# A nanobody against a plasmid stabilization protein

A tryptophan stood out from one helix of the target, a plasmid stabilization system protein from *Desulforamulus ruminis*. Around it lay aromatic and aliphatic side chains, bordered by charged ones. The binder was a nanobody, altered through a series of mutants, each compared with the working design, the best up to that point. All structures and binding effects described here were inferred by computation, not observed.

Target: MDENEKHYRVVISQHANGRMWKHFYFLARVSEKAAEQMLNTMLKDIRSLETLPMRNPFYESSYLPENKYRYLLSAQRYRIVYFIEKAESTVYVEDIEDCRQSY

Starting nanobody: QVQLQESGGGLVQPGGSLRLSCAASGSIIFPLAMGWYRQAPGKQRELVAAIKPLRPPKYADSVKGRFTISRDNAKNTVYLQMNSLKPEDTAVYYCTATDWGSKELYWGQGTQVTVSS

Modelled complex:
């Protein structure tokens, strides 16, 4: 099967869900509208991983295996960290980092 | 497809307590609103409690002060703590969730709560 035409199921881990809500509430203290817009953008970007998830660069980390995790920048501030399980046709979103904080 | 799985229902004596829980799973879902409805025999389904981001929980007047709704966002799970239960609380309790992206409303299959001596 051509991997470029394959559709993937996207699963958001409990950790990533928690981080997404943390970012939402943090931004909502400044602007509820901005927080809603950020969430809309982030969910669209996460859903975009249903196709061609290998298009994004590898995520480099001292704590994670090389050449496994990838990232997608969202809303000009957040890094959606994920990996692809090809045998299950599934993308696992494992973290959502705020690039403006210590990483 | 999204599934809502309720648990925690049962038979309890008046004055007792139960805690209902409901987890959302399936494809991508990011719950905006989660809540509980109930339906007693021969009556229309009614809202019991609802919770959504950035707003205080909403309760039916008949349960205020006795029931508490809460959610665990990381787990996409909503809870209903039911204290000081009365026979009129007897009903099938349905979990609901509204997906942020699709705006679709999802319903659980329901869990029976029976308050009887």
């Amino acid at each position: 099967m051509d991997e470029n035409e394959k559709h993937y199921r996207v699963v958001i881990s409990q950790h990533a869900n928690g981080r997404m809500w943390k970012h939402f509430y943090f931004l909502a203290r400044v602007s509820e509208k901005a927080a809603e817009q950020m969430l809309n953008t982030m969910l669209k970007d996460i859903r975009s991983l249903e196709t061609l998830p290998m298009r994004n660069p590898f995520y480099e980390s001292s704590y994670l295996p090389e050449n496994k995790y990838r990232y997608l920048l969202s809303a000009q501030r957040y890094r959606i960290v994920y990996f692809i399980e090809k045998a299950e046709s599934t993308v696992y979103v494992e973290d959502i980092e705020d690039c403006r904080q210590s990483y | 497809q999204v599934q809502l799985q309720e648990s925690g229902g049962g038979l309890v004596q008046p004055g007792g307590s139960l805690r209902l829980s409901c987890a959302a799973s399936g494809s991508i879902i990011f719950p905006l609103a989660m809540g509980w409805y109930r339906q007693a025999p021969g009556k229309q389904r009614e809202l019991v409690a609802a919770i959504k981001p950035l707003r205080p929980p909403k309760y039916a007047d008949s349960v205020k002060g006795r029931f508490t709704i809460s959610r665990d966002n990381a787990k996409n799970t909503v809870y209903l703590q039911m204290n000081s239960l009365k026979p009129e609380d007897t009903a099938v309790y349905y979990c609901t969730a509204t997906d942020w992206g699709s705006k679709e409303l999802y319903w659980g299959q329901g869990t029976q709560v029976t308050v009887s001596s």

Numbering runs sequentially along each chain and follows no antibody scheme.

At the outset, the binder's Phe30, in CDR1, lay against the target's Met20, Trp21, Leu39 and Leu43. In CDR2, Pro53 and Leu54 covered the area around the target's Phe24, and Arg55 formed a salt bridge with its Glu32. Trp100, in CDR3, reached the target helix bearing Glu36 and Asn40.

## 1. F30Y, P53M and L54P

Together, these swaps were predicted to weaken binding greatly. Tyr30 lost the target's Met20 and Leu39, perhaps because its hydroxyl suited that nonpolar surface poorly. Met53 traded the target's Phe24 for Tyr25, while Pro54 kept the leucine's partners. No single swap could be blamed.

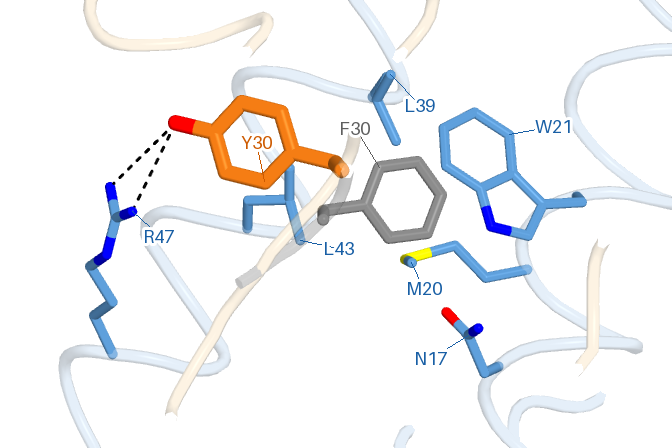
F30Y near the target's Met20, Trp21, Leu39 and Leu43, with the old side chain gray, the new one orange and target residues blue. Here and below, any dashes link polar atoms that lie close in one sampled model; the discussion ignores those that don't recur across predictions.

## 2. F30L, P53T and R55I

The model indicated impaired binding for this mutant. Leu30 kept the phenylalanine's partners, and Thr53 added a backbone hydrogen bond to the target's Tyr25. Uncharged Ile55, however, gave up the salt bridge to the target's Glu32, a plausible cost, and the binder's Leu54 left the target's Ala28.

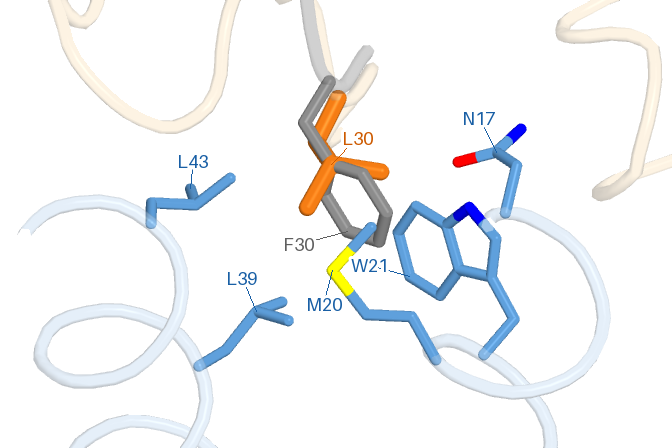
F30L beside the target's Met20, Trp21, Leu39 and Leu43.

## 3. I29L, L54F and W100K

With these swaps, the binder's predicted hold was stronger. Leu29 reached the target's Ile12 and Arg47, where isoleucine had made no lasting contact. Phe54 brought an aromatic ring to the same target patch around Phe24 and Tyr25. Lys100 gave up the target's Phe24 but kept Leu39, Leu43 and the Asn40 hydrogen bond, and formed a salt bridge with Glu36. Lysine can serve both kinds of surface, having a nonpolar stem and a charged tip. All three swaps entered the working design, their individual shares unknown.

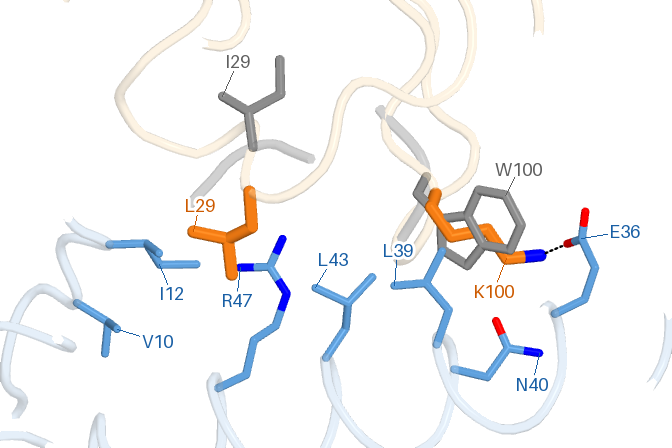
W100K and I29L with the target's Ile12, Glu36, Leu39, Asn40, Leu43 and Arg47.

## 4. S27P and L29F

Carrying this pair, the binder was expected to bind less readily. Pro27 lost serine's backbone hydrogen bond to the target's Arg47 and only grazed Val10 and Ile12. Phe29 disengaged, and the binder's Ile28 took up contact with the target's Val10, Ile46 and Arg47, suggesting that CDR1 had shifted.

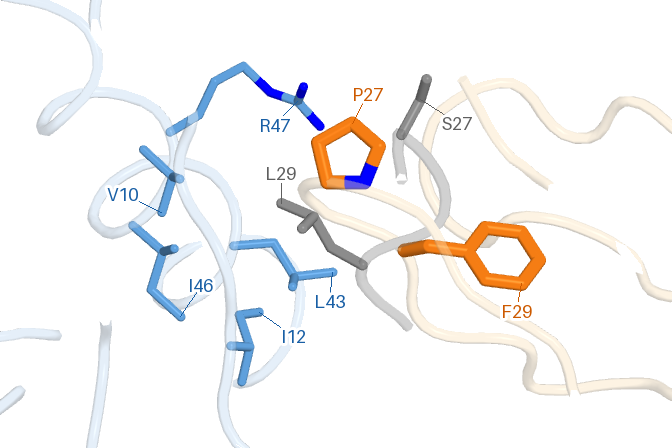
L29F and S27P near the target's Val10, Ile12, Ile46 and Arg47.

## 5. F30W and K100M

The computed effect of these swaps was a reduction in binding. Trp30 met the same target residues as phenylalanine. Met100 stayed against the target's Leu39 and Leu43 but lost the Glu36 salt bridge and Asn40 hydrogen bond. Either the larger ring or the missing polar tip could have been responsible.

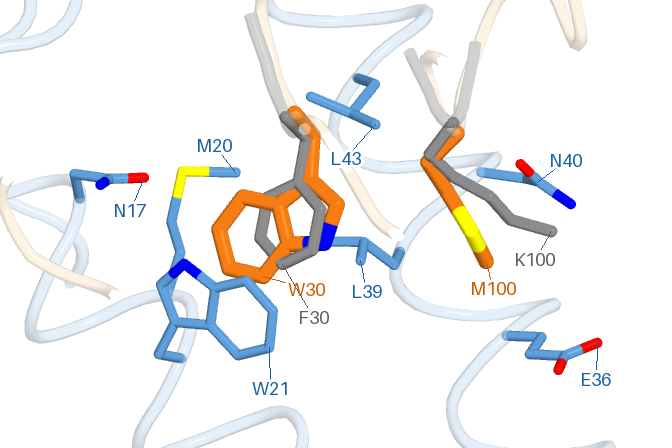
F30W and K100M with the target's Met20, Trp21, Glu36, Leu39, Asn40 and Leu43.

## 6. L29Q, F30K and L32Y

This mutant was predicted to fall far short of the working design. It could not be placed reliably on the target, so its contacts were unknown. Replacing nonpolar Leu29 and Phe30 with glutamine and lysine may have undermined CDR1's hydrophobic grip.

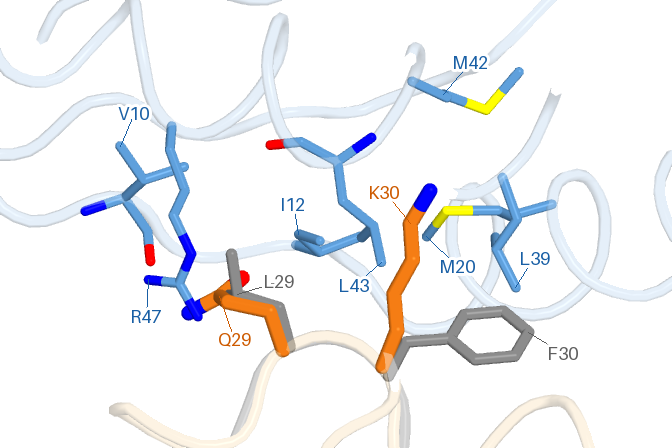
F30K and L29Q, laid onto the earlier design's pose, near the target's Ile12, Met20, Leu39 and Leu43.

## 7. F54W

What F54W did to predicted binding was weaken it sharply. Trp54 still touched the target's Phe24, Tyr25, Ala28 and Glu32, and the binder's framework Asn73 gained a backbone hydrogen bond to the target's Trp21. The contacts did not explain the loss, though the indole may have been too bulky.

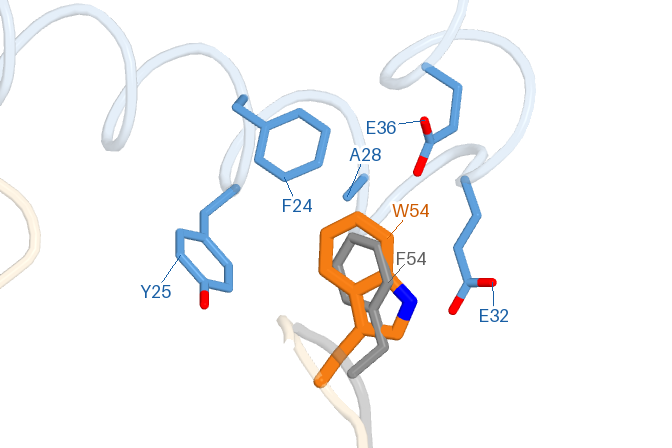
F54W beside the target's Phe24, Tyr25, Ala28 and Glu32.

## 8. G101L

The model returned improved binding for G101L. Glycine in CDR3 had merely brushed the target's Leu43, whereas leucine nestled against Leu43, Lys44 and Arg47. Covering this surface, probably including the nonpolar stems of the basic residues, apparently outweighed the loss of contact between the binder's Leu32 and the target's Trp21, and of a salt bridge from the binder's Asp99 to Arg47. The swap was kept.

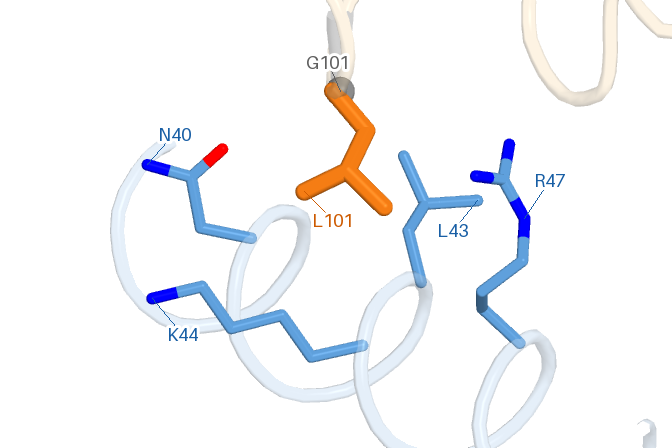
G101L beside the target's Leu43, Lys44 and Arg47.

## 9. K100F

In the K100F mutant, the predicted hold was essentially unchanged, and lysine stayed. In the working design, Lys100 now showed only packing against the target's Leu39 and Leu43. Phenylalanine kept this and also touched Glu36 and Asn40, suggesting that charge was dispensable here.

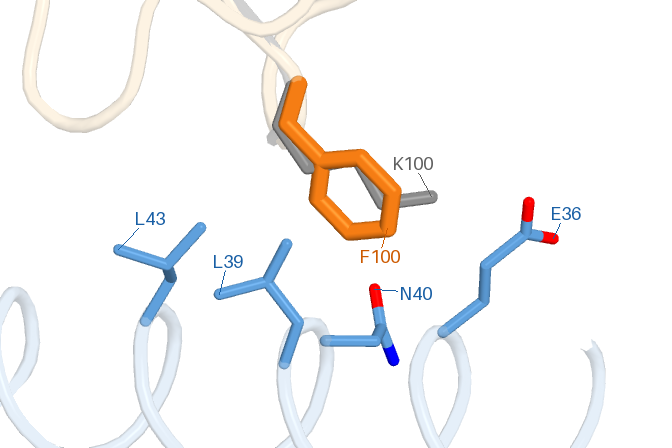
K100F with the target's Glu36, Leu39, Asn40 and Leu43.

## 10. P53S

With P53S, the binder was expected to engage less readily. Proline had rested against the target's Trp21, Phe24 and Tyr25, whereas serine only skimmed Phe24. A small polar side chain probably covered these rings poorly, and CDR2 may also have lost rigidity.

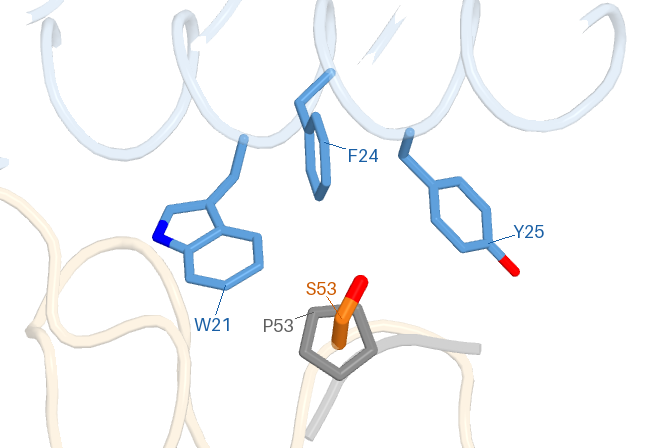
P53S facing the target's Trp21, Phe24 and Tyr25.

## 11. P31I and L32Y

Judged against the working design, the predicted effect of this pair was an improvement. Ile31, like proline, only grazed the target's Trp21. Position 32 changed partners: leucine had touched the target's Phe24, while tyrosine lay against Glu36 and hydrogen-bonded to it. The binder's Ser27, Leu29 and Phe54 gained the target's Arg9, Val10 and Glu36, respectively, although contacts with its Tyr25 and Gln14 lapsed elsewhere. Both swaps were carried forward.

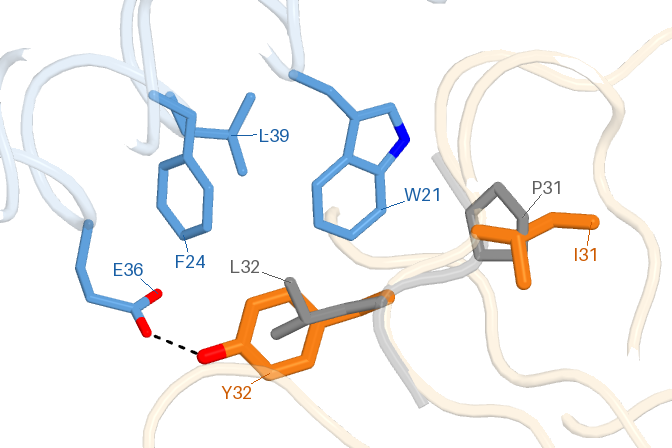
L32Y and P31I near the target's Trp21, Phe24 and Glu36.

## 12. Y32G and F54Y

The binder with these swaps was computed to underperform the working design by a wide margin. Gly32 had no side chain to reach the target's Glu36. Tyr54 kept the target's Tyr25 and Ala28 but lost Phe24, Glu32 and Glu36, so CDR1 and CDR2 both gave up ground.

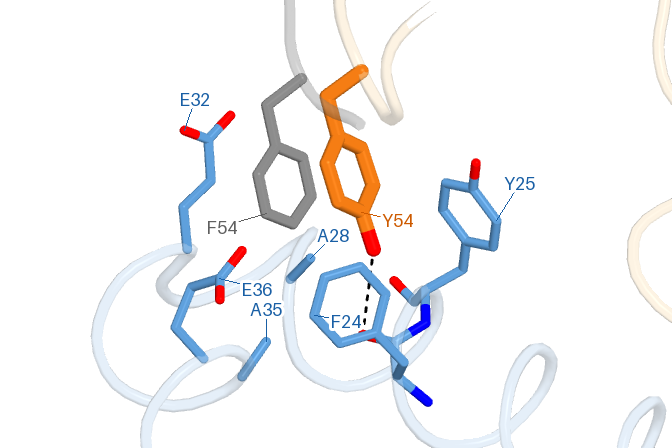
F54Y near the target's Phe24, Tyr25, Ala28, Glu32 and Glu36.

## 13. S27K and L29F

These swaps left predicted binding much as it was and were not adopted. Lys27 exchanged serine's contact with the target's Arg9 for a salt bridge to Glu50. Phe29 traded the target's Val10 and Ile12 for Ile46 while keeping Arg47, and the binder's Leu101 lost the target's Lys44. Gains and losses may have cancelled.

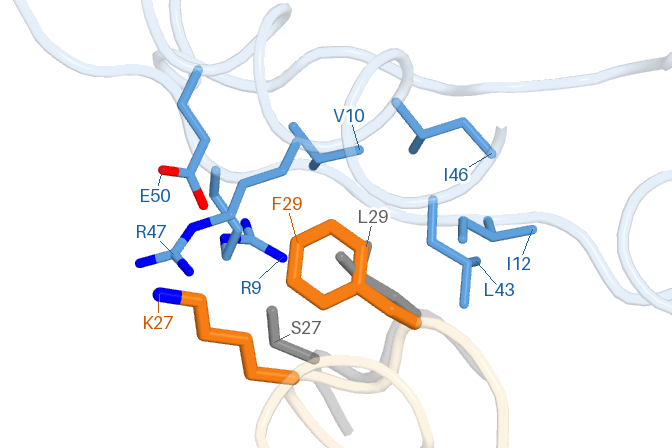
L29F and S27K near the target's Arg9, Val10, Ile12, Ile46, Arg47 and Glu50.

## 14. F30W, Y32V and F54Y

The model pointed to severely impaired binding for this combination. Trp30 added the target's Phe24, but Val32 and Tyr54 both lacked their predecessors' contact with Glu36. The binder's Leu29 also left the target's Val10 and Ile12. Both mutants containing Tyr54 fared very poorly, but both also lacked Tyr32, leaving the cause unresolved.

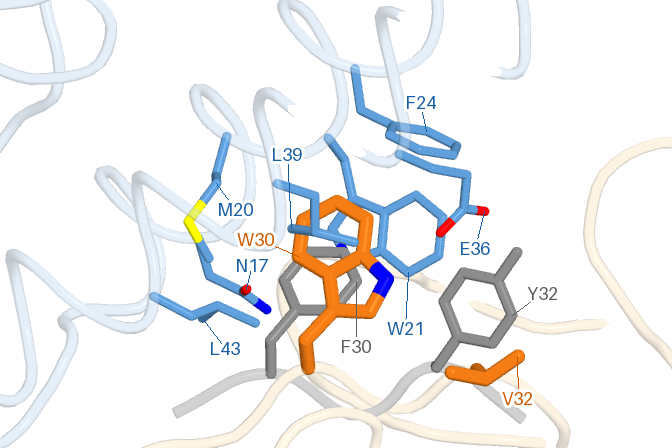
F30W and Y32V with the target's Met20, Trp21, Phe24, Glu36 and Leu39.

## 15. Y32S

In the Y32S mutant, the modelled hold was weaker. Serine offered a hydroxyl but seemed too short to bring it to the target's Glu36. The binder's Leu29 also lost the target's Val10, Ile12 and Arg47 as Ile28 moved in, hinting that Tyr32 helped position CDR1.

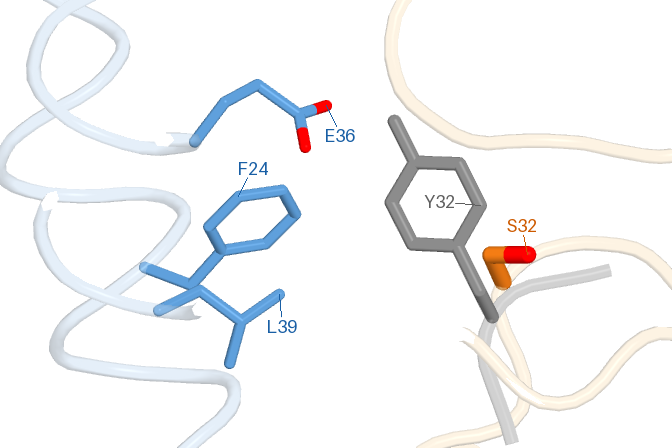
Y32S near the target's Phe24, Glu36 and Leu39.

## 16. F30W

Bearing F30W alone, the binder was predicted to bind less readily. Tryptophan retained the target's Met20, Trp21, Leu39 and Leu43 and added a hydrogen bond to Asn17. The contacts did not account for the decline; the smaller phenyl ring may simply have fitted better.

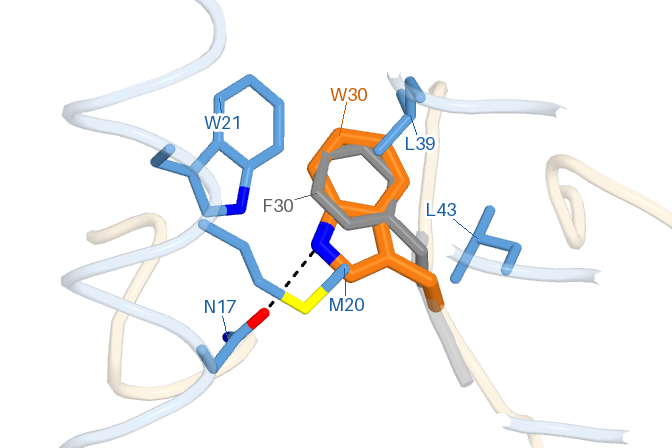
F30W with the target's Asn17, Met20, Trp21, Leu39 and Leu43.

## 17. S27T, Y32I and P53V

The expected effect of these swaps was reduced binding. Thr27 kept the target's Arg9, and Val53 kept its Trp21 and Phe24. Ile32 lost the target's Glu36, and the binder's Ile28 again took over from Leu29. The resemblance to Y32S suggested position 32 as a contributor.

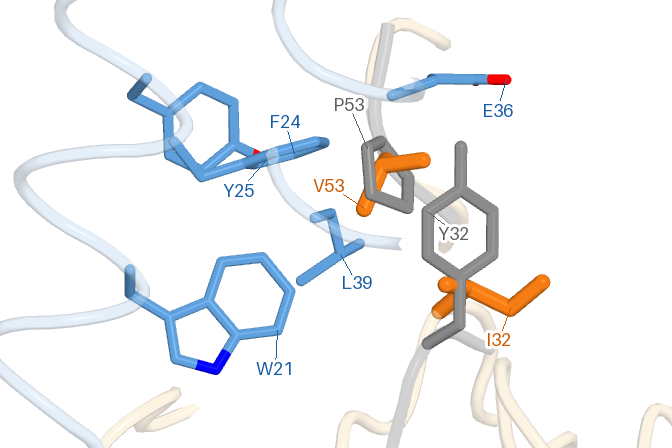
P53V and Y32I near the target's Trp21, Phe24 and Glu36.

## 18. Y32L

The binder with Y32L was predicted to trail the working design. Restored leucine returned to the target's Phe24 but gave up Glu36, and the binder's Leu29 lost the target's Val10 and Ile12. Because Ile31 remained, this reversal supported a benefit from tyrosine itself, probably through its reach and hydroxyl together.

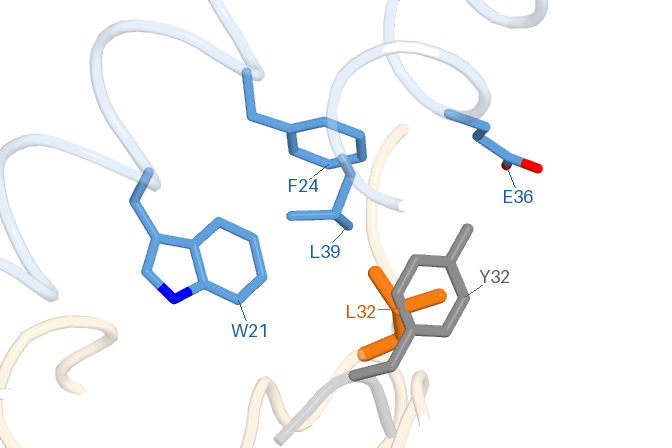
Y32L near the target's Trp21, Phe24 and Glu36.

## The resulting design

The best design overall was mutant 11, carrying I29L, P31I, L32Y, L54F, W100K and G101L. It was predicted to bind far better than the starting nanobody, with a confidently modelled interface. In that complex, Lys100 again formed a salt bridge with the target's Glu36, and the binder's framework contacted the target's Asn17 and Trp21.

Final nanobody: QVQLQESGGGLVQPGGSLRLSCAASGSILFIYAMGWYRQAPGKQRELVAAIKPFRPPKYADSVKGRFTISRDNAKNTVYLQMNSLKPEDTAVYYCTATDKLSKELYWGQGTQVTVSS

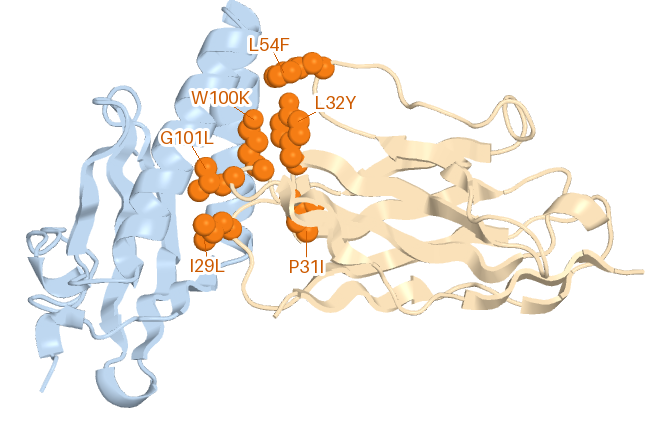
The whole final complex, with the target pale blue, the binder pale orange and side chains that differ from the start as orange spheres.

## What the predictions favored

The predictions favored a nonpolar center: binder Phe30 against the target's Met20, Trp21, Leu39 and Leu43, with Pro53 and Phe54 covering the aromatic patch around its Phe24. Leu101 extended the packing to the target's Lys44 and Arg47, and Leu29 toward its Val10 and Ile12.

At the acidic border, they favored binder Tyr32, long enough to hydrogen-bond to the target's Glu36. Arg55 paired with the target's Glu32, though its value was never isolated. Position 100 accepted lysine or phenylalanine, both able to lie along the target's Leu39 and Leu43.

They disfavored tryptophan at binder positions 30 and 54, serine at 53, and shorter or purely aliphatic side chains at 32. Polar replacements at 30 and tyrosine at 54 also looked unpromising, though tested only alongside other swaps.